# A minibinder for a Vibrio chalcone isomerase domain-containing protein

The surface this binder covers joins two strands and the loop between them to nearby loops and a charged helix. It belongs to a chalcone isomerase domain-containing protein from Vibrio, possibly shown here as one domain only. The structures and effects that follow are a model's predictions, plausible but never measured.

Target: MNGKTWRVRVTIFFLSFFTSNAFSVSTTSSWREWPKAGSAELSVLFFDVYSSELYTPDGDYIVEDDITPHPLALSITYKRDISKAALVEATVEQWNKLGYDQTLIPGWEEIVTNIFPGVSEGHNLTYVTNGVKGSFFYSPAENEQSRLIGTIEDEKLNDAFLAIWLSPKTEYPKLRKGLIGDRK

Starting binder, a helical chain of 91 residues: MKLSADEVVELFAEASSKASSDKEFQRVFYRHAAVVAKAEDKDERKSIFKRLEERLSEEQKELHFRYGLKLFQAEGGDEEGILRKLNLLAQ

Backbone model:
């Protein structure tokens, strides 16, 4: 009977429609379409420093031991000029305060020194990660095209960088609370 | 006599221009912060600081922010406590 053999072929043909994984949406290239998980402003004493926004594929940040349990984008729009040297120094200081391994920090410092630009008021720096590694994008104005300026390939560095904002031990708990949506 | 915001900005812009070392400029920073801390309105305090920064050299803008950040971090982000300490210094 040819009908049973024919139905097996149809089933195999139907399973080949699972080739739509190219449209399962690369979360790293489409972060601008993601819902916002949260936002926060950073002010330090007399200084307005930046506004920040966190984007995740579902619009939620999942709180667990892993800082990056899923893809995310951290987008920072600066409210003042900050030199490259100051951005790097602030980053290293935060790693020290979070208690990261002192033997790793010099290598991490070199990496971010090669990535970070100096920024001016209105400039945007966005870090987009798949949860393991990520890319920095820079734009000199909100309405201008952003460009890739560097990548983090090391998972420990990926987590350590984002821990500055997202760790429960962050020095800026109000900033974190706003960014993660305060357990929406 | 209480200084206006304009007078504070002019006073400390002049003092900053005369600072011949980072240490002298750091003293100018703390004196300025102490005077500004007397303003009750947070937005006024930030405005005076921003207006001074527009008068500073690029090197001094860098130091200005770094001193503020170091002060904030050294006090564990206790802004009210920092403002109280600064008010004592202004007396």
């Amino acid at each position: 009977m040819n009908g049973k053999t024919w139905r097996v072929r149809v089933t195999i043909f139907f399973l080949s429609f699972f080739t739509s994984n190219a449209f399962s949406v690369s979360t790293t290239s489409s972060w601008r379409e993601w819902p916002k998980a949260g936002s926060a402003e950073l002010s330090v004493l007399f200084f307005d420093v930046y506004s920040s926004e966190l984007y995740t594929p579902d619009g939620d940040y999942i709180v667990e031991d892993d800082i990056t349990p899923h893809p995310l984008a951290l987008s920072i729009t600066y409210k003042r000029d900050i030199s490259k040297a100051a951005l790097v120094e602030a980053t290293v200081e935060q790693w020290n305060k979070l208690g990261y391994d002192q033997t790793l920090i010099p290598g991490w410092e070199e990496i971010v020194t090669n990535i970070f630009p100096g920024v001016s008021e209105g400039h945007n720096l966005t870090y987009v990660t798949n949860g393991v590694k990520g890319s920095f994008f820079y734009s000199p104005a909100e309405n201008e095209q952003s460009r890739l300026i560097g990548t983090i390939e090391d998972e420990k560095l990926n987590d350590a960088f984002l821990a500055i904002w997202l760790s429960p031990k962050t020095e800026y708990p109000k900033l974190r609370k706003g960014l993660i949506g305060d357990r929406k | 006599m209480k200084l206006s915001a304009d007078e504070v900005v002019e006073l400390f812009a002049e003092a900053s221009s005369k600072a011949s070392s980072d240490k002298e400029f750091q003293r100018v920073f703390y004196r300025h912060a102490a005077v500004v801390a007397k303003a009750e309105d947070k937005d006024e305090r930030k405005s005076i600081f921003k207006r001074l920064e527009e008068r500073l050299s690029e090197e001094q803008k860098e130091l200005h922010f770094r001193y503020g950040l170091k002060l904030f971090q050294a006090e564990g982000g206790d802004e009210e406590g920092i403002l109280r300490k600064l008010n004592l210094l202004a007396q």

Every edit is to the binder, and each mutant is built from and compared with the best design so far.

## Helix 4 and its neighbours

Q: Binder Leu69, in helix 4, rests on target Val44. What does p.Leu69Gln do?

A: It is predicted to be neutral and is not kept. Gln69 has no lasting contact, while binder Gln73 gains a hydrogen bond to target Glu93, which may offset the lost packing.

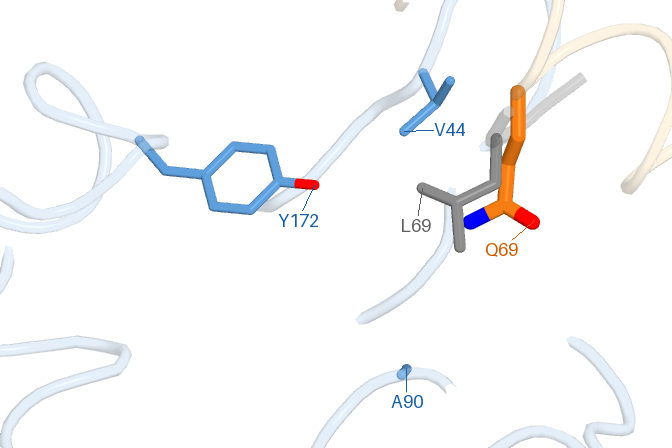
The p.Leu69Gln site with target Val44, Ala90 and Tyr172, showing the old side chain in gray, the new in orange and target residues in blue. Each close-up shows one of several predicted models, with close polar atoms joined by dashes; the text goes by what most predictions agree on, which may be fewer bonds.

Q: Binder Phe29 grazes target Phe47, Arg66 forms a salt bridge with target Glu89, and Ile82 lies against target Leu45. How do p.Phe29Tyr, p.Arg66Met and p.Ile82Met fare together?

A: The mutant is far inferior by the score. Tyr29 grazes target Phe46, Met82 still meets Leu45, and Met66 lies against target Ala86 and Glu89. Methionine cannot pair with a charge, a possible cost, though none of the edits is isolated.

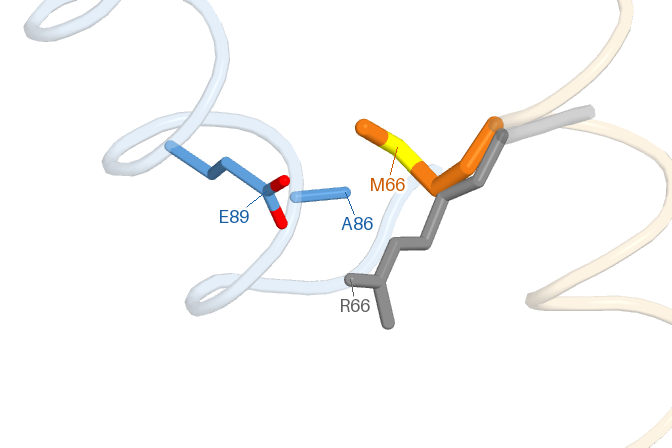
The p.Arg66Met site with target Ala86 and Glu89.

## Around the target's aromatic loop

Q: Binder Lys46 bonds to target Ser43, pairs with Asp48 and leans on Phe46. Binder Leu83 also meets Phe46, and Phe29 skims target Phe47. What follows from p.Phe29Lys, p.Lys46Tyr and p.Leu83Tyr?

A: They are predicted to weaken binding greatly. The model cannot place this binder reliably, so its contacts are unknown. Losing the charge opposite Asp48 or crowding Phe46 could contribute.

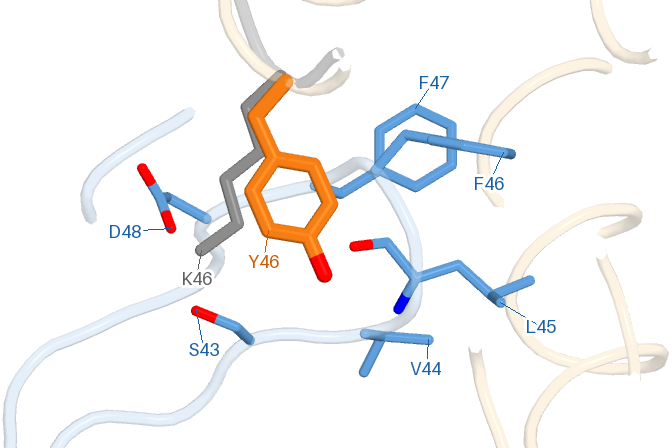
The p.Lys46Tyr site with target Ser43 through Asp48, the mutant overlaid on the earlier design's pose.

Q: Binder Phe49 lies against target Phe46 and Phe47, Glu62 hydrogen-bonds to target Ser83, and Gly68 sits lightly by target Val44, Leu45 and Phe47. What about p.Phe49Tyr, p.Glu62Gly and p.Gly68Ala?

A: The set is predicted to be strongly deleterious. Tyr49 keeps both rings and Ala68 meets Phe47, but Gly62 loses the Ser83 bond, and binder Glu79 loses its bond to the Leu45 backbone. Glycine may also loosen helix 4.

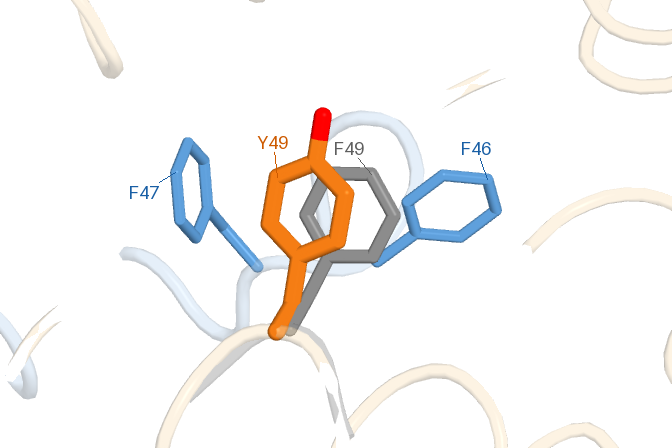
The p.Phe49Tyr site with target Phe46 and Phe47.

Q: With binder Phe49 on those rings, Arg66 paired with target Glu89, and Gln73 brushing target Glu93, Gln94, Lys97, Glu171 and Tyr172, what comes of p.Phe49Leu, p.Arg66Lys and p.Gln73Glu?

A: A much weaker interaction is predicted. Leu49 retains the packing, but Lys66 hardly reaches Glu89. Glu73 pairs with Lys97 while sitting close to Glu93 and Glu171, so repulsion may add to the lost salt bridge.

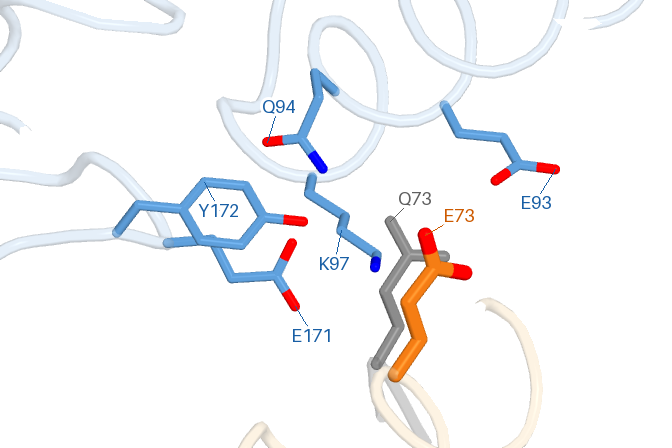
The p.Gln73Glu site with target Glu93, Gln94, Lys97, Glu171 and Tyr172.

Q: Binder Glu53, in helix 3, lies along target Phe47 and forms a salt bridge with target Arg80. What is the effect of p.Glu53Ala?

A: This one edit is predicted to weaken binding sharply. Ala53 makes no sustained contact, and the binder also loses Phe65's contact with target Val49 and Glu79's bond to Leu45. Glutamate probably serves twice, covering a ring with its stem and pairing a charge with its tip.

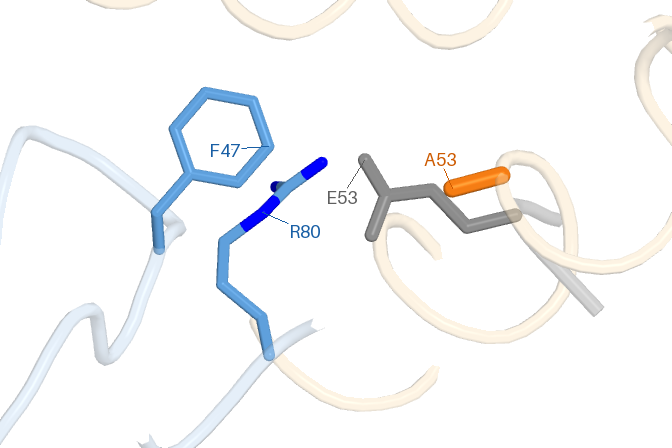
The p.Glu53Ala site with target Phe47 and Arg80.

Q: Binder Ala33, in helix 2, touches target Phe46. How does p.Ala33Phe compare?

A: It is inferior by the score. Phe33 reaches both Leu45 and Phe46, but binder Leu86 leaves Phe46 and Lys50 loses its salt bridge to target Glu121. The larger ring may displace its neighbours.

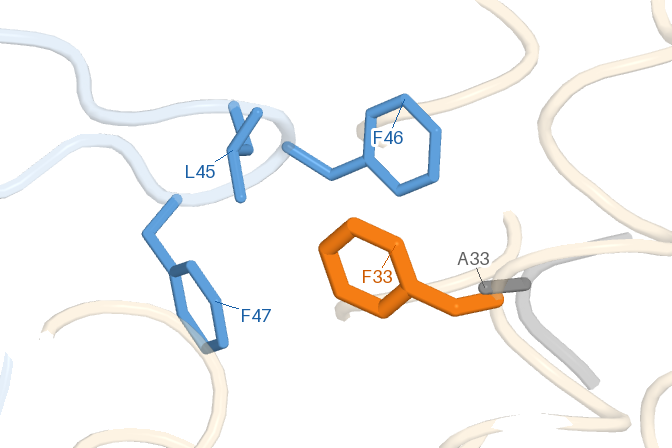
The p.Ala33Phe site with target Leu45, Phe46 and Phe47.

## The target's strand and loop backbone

Q: Binder Lys61 grazes target Arg80, and Gly68 skims target Val44, Leu45 and Phe47. Glu79, in helix 5, rests on Leu45 and bonds to its backbone. What do p.Lys61Arg, p.Gly68Ala and p.Glu79Asn do?

A: They are predicted to strengthen binding, and all three carry forward in the new best design so far. Arg61 still only grazes Arg80, Ala68 nestles against Leu45 and Phe47, and Asn79 bonds to the backbone of both Ser43 and Leu45. The amide and the added methyl may improve the fit, but credit cannot be divided, and Ala68 also appears in an earlier, inferior mutant.

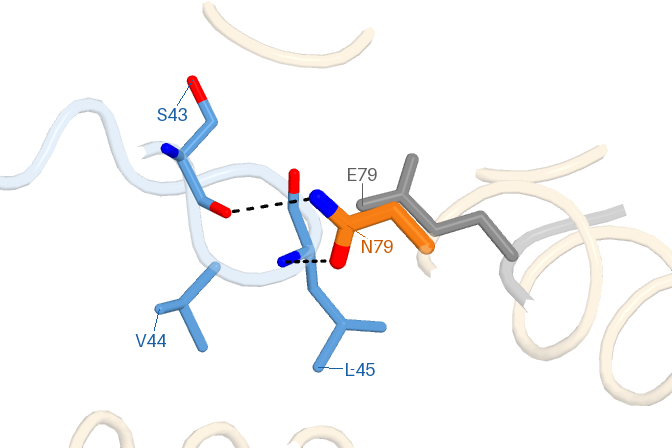
The p.Glu79Asn site with target Ser43, Val44 and Leu45.

Q: Binder Arg45 leans on target Phe46, Leu69 now just brushes target Val44 and Ala90, and Phe72 covers target Leu42, Val44 and Tyr172. What happens with p.Arg45Thr, p.Leu69Ala and p.Phe72Arg?

A: By the score, the mutant is far inferior. Thr45 keeps Phe46 and Ala69 skims Val44, but Arg72 retains only Tyr172, and binder Asn79 loses both backbone bonds. A charge probably suits this nonpolar patch poorly.

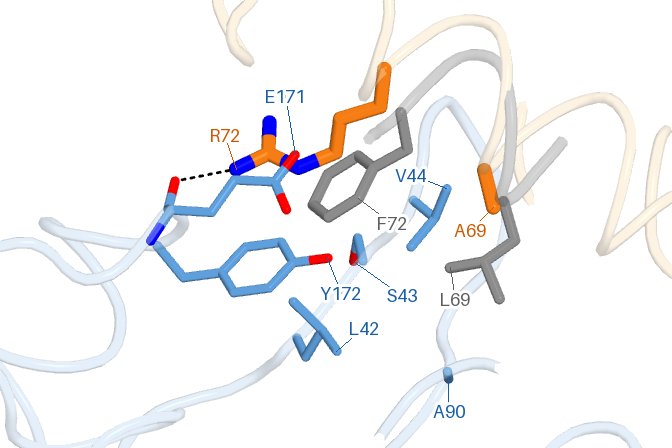
The p.Phe72Arg and p.Leu69Ala sites with target Leu42, Ser43, Val44, Ala90, Glu171 and Tyr172.

Q: Binder Glu53 engages target Phe47 and Arg80, Arg61 grazes Arg80, and Ala68 fits against target Leu45 and Phe47. Where do p.Glu53Ile, p.Arg61Asp and p.Ala68Val lead?

A: They are predicted to be severely deleterious, and no dependable placement emerges. Isoleucine, like alanine, cannot pair with Arg80, and valine may be too bulky at 68, though neither explanation is tested separately here.

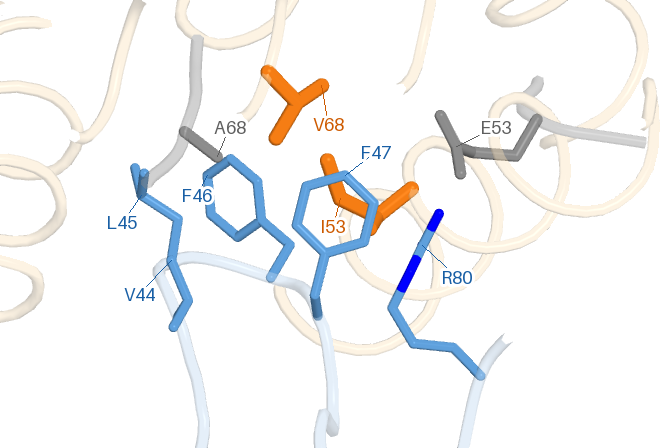
The p.Glu53Ile and p.Ala68Val sites with target Val44 through Phe47 and Arg80, the mutant overlaid on the earlier design's pose.

Q: Binder Phe49, in helix 3, presses on target Phe46 and Phe47. What does p.Phe49Asn do?

A: It is superior by the score and becomes the best design so far. Asn49 still touches both rings and adds a hydrogen bond to the Phe46 backbone. That bond, absent with phenylalanine, tyrosine and leucine, is the likely gain.

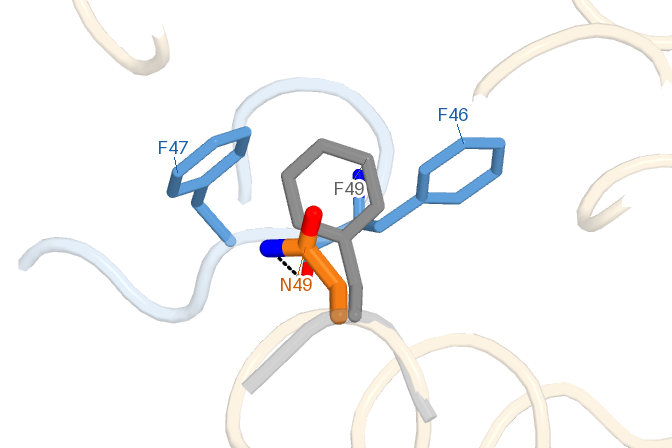
The p.Phe49Asn site with target Phe46 and Phe47.

## Along helix 4

Q: Binder Glu62 bonds to target Ser83, Leu69 rests on target Val44, and Phe72 spans target Leu42, Val44 and Tyr172. How do p.Glu62Ala, p.Leu69Lys and p.Phe72Leu fare?

A: Binding is predicted to weaken greatly. Ala62 loses its partner, Lys69 only brushes Val44 and target Glu93, and Leu72 reaches Val44 alone. Binder Arg66 also loses its salt bridge, so several losses along this helix may add up.

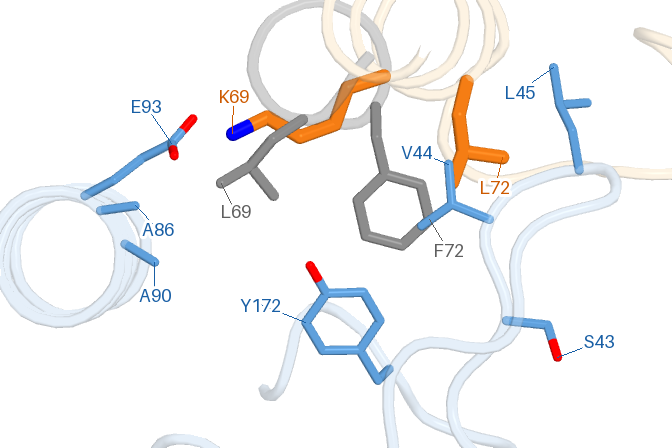
The p.Phe72Leu and p.Leu69Lys sites with target Ser43, Val44, Leu45, Ala86, Ala90, Glu93 and Tyr172.

Q: Binder Asn49 bonds to the target backbone at Phe46, Asn79 does so at Ser43 and Leu45, and His64 lies against target Phe47. What results from p.Asn49Phe, p.His64Ala and p.Asn79Pro?

A: The combination is predicted to be strongly deleterious. Phe49 packs without bonding, Ala64 scarcely reaches Phe47, and Pro79 has no lasting contact. The lost backbone bonds probably matter, since the reverse edit at 49 is beneficial by itself.

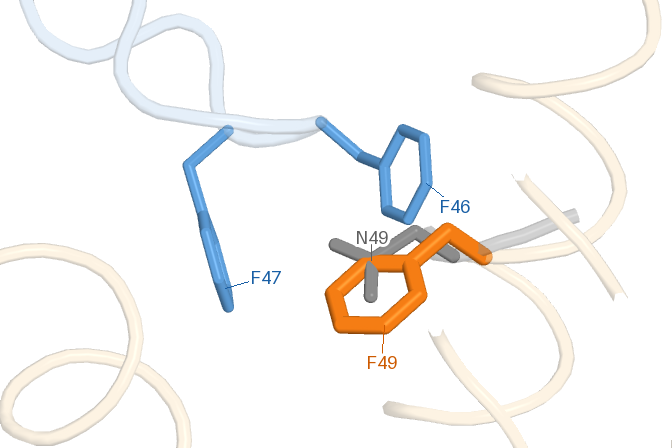
The p.Asn49Phe site with target Phe46 and Phe47.

Q: Binder Gln73 now lies against target Glu93 and makes a backbone hydrogen bond with target Lys97. What is the effect of p.Gln73Arg?

A: The mutant is inferior by the score. Arg73 moves to target Glu171, while binder Glu62 and Arg66 lose their links to Ser83 and Glu89. The longer side chain may shift helix 4.

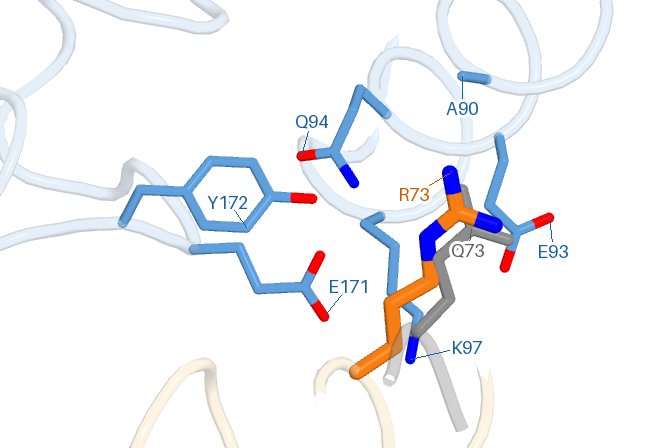
The p.Gln73Arg site with target Ala90, Glu93, Gln94, Lys97, Glu171 and Tyr172.

Q: Binder Arg66 meets target Ala86 and Glu89, Phe72 covers target Leu42, Val44 and Tyr172, and Gln73 meets target Glu93 and Lys97. What about p.Arg66Lys, p.Phe72Trp and p.Gln73Arg?

A: They are predicted to weaken binding. Trp72 keeps the same partners, and Arg73 pairs with Glu93 and Glu171 but sits near the positive Lys97. Lys66 has no sustained contact. The new salt bridges apparently fail to repay these costs.

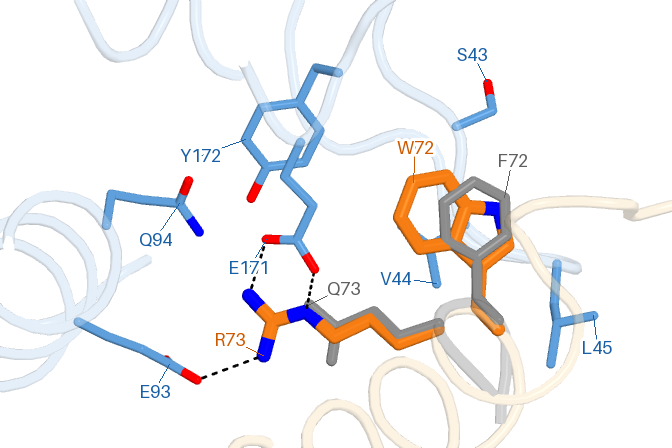
The p.Phe72Trp and p.Gln73Arg sites with target Ser43, Val44, Leu45, Glu93, Gln94, Glu171 and Tyr172, the old binder overlaid on the new pose.

## What the target asks of a binder

The best design overall carries p.Phe49Asn, p.Lys61Arg, p.Gly68Ala and p.Glu79Asn. It is far superior to the start by the score, and its interface is predicted with confidence.

Its sequence: MKLSADEVVELFAEASSKASSDKEFQRVFYRHAAVVAKAEDKDERKSINKRLEERLSEEQRELHFRYALKLFQAEGGDNEGILRKLNLLAQ

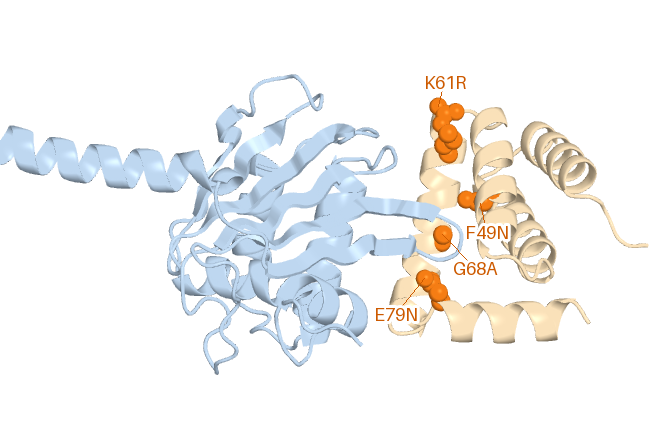
The whole final complex, with the target pale blue, the binder pale orange and side chains that differ from the start as orange spheres.

The predictions favor enclosing the target's Leu45, Phe46 and Phe47 while bonding to the backbone there. Binder Val36, Arg45, Lys46, His64, Phe65, Ile82 and Leu83 provide the cover, with a small alanine at 68, and asparagines at 49 and 79 provide the bonds. Single edits most clearly support Asn49 and an acidic Glu53 facing target Arg80.

With less direct support, they favor an aromatic at binder 72 over target Leu42, Val44 and Tyr172, and the binder's Lys46, Glu62 and Arg66 opposite the target's Asp48, Ser83 and Glu89. Binder 69 tolerates glutamine. The changes to avoid are bulk at 33, loss of the glutamate at 53, and either charge at 73, where neutral glutamine appears to suit the target's mix of acidic and basic neighbours.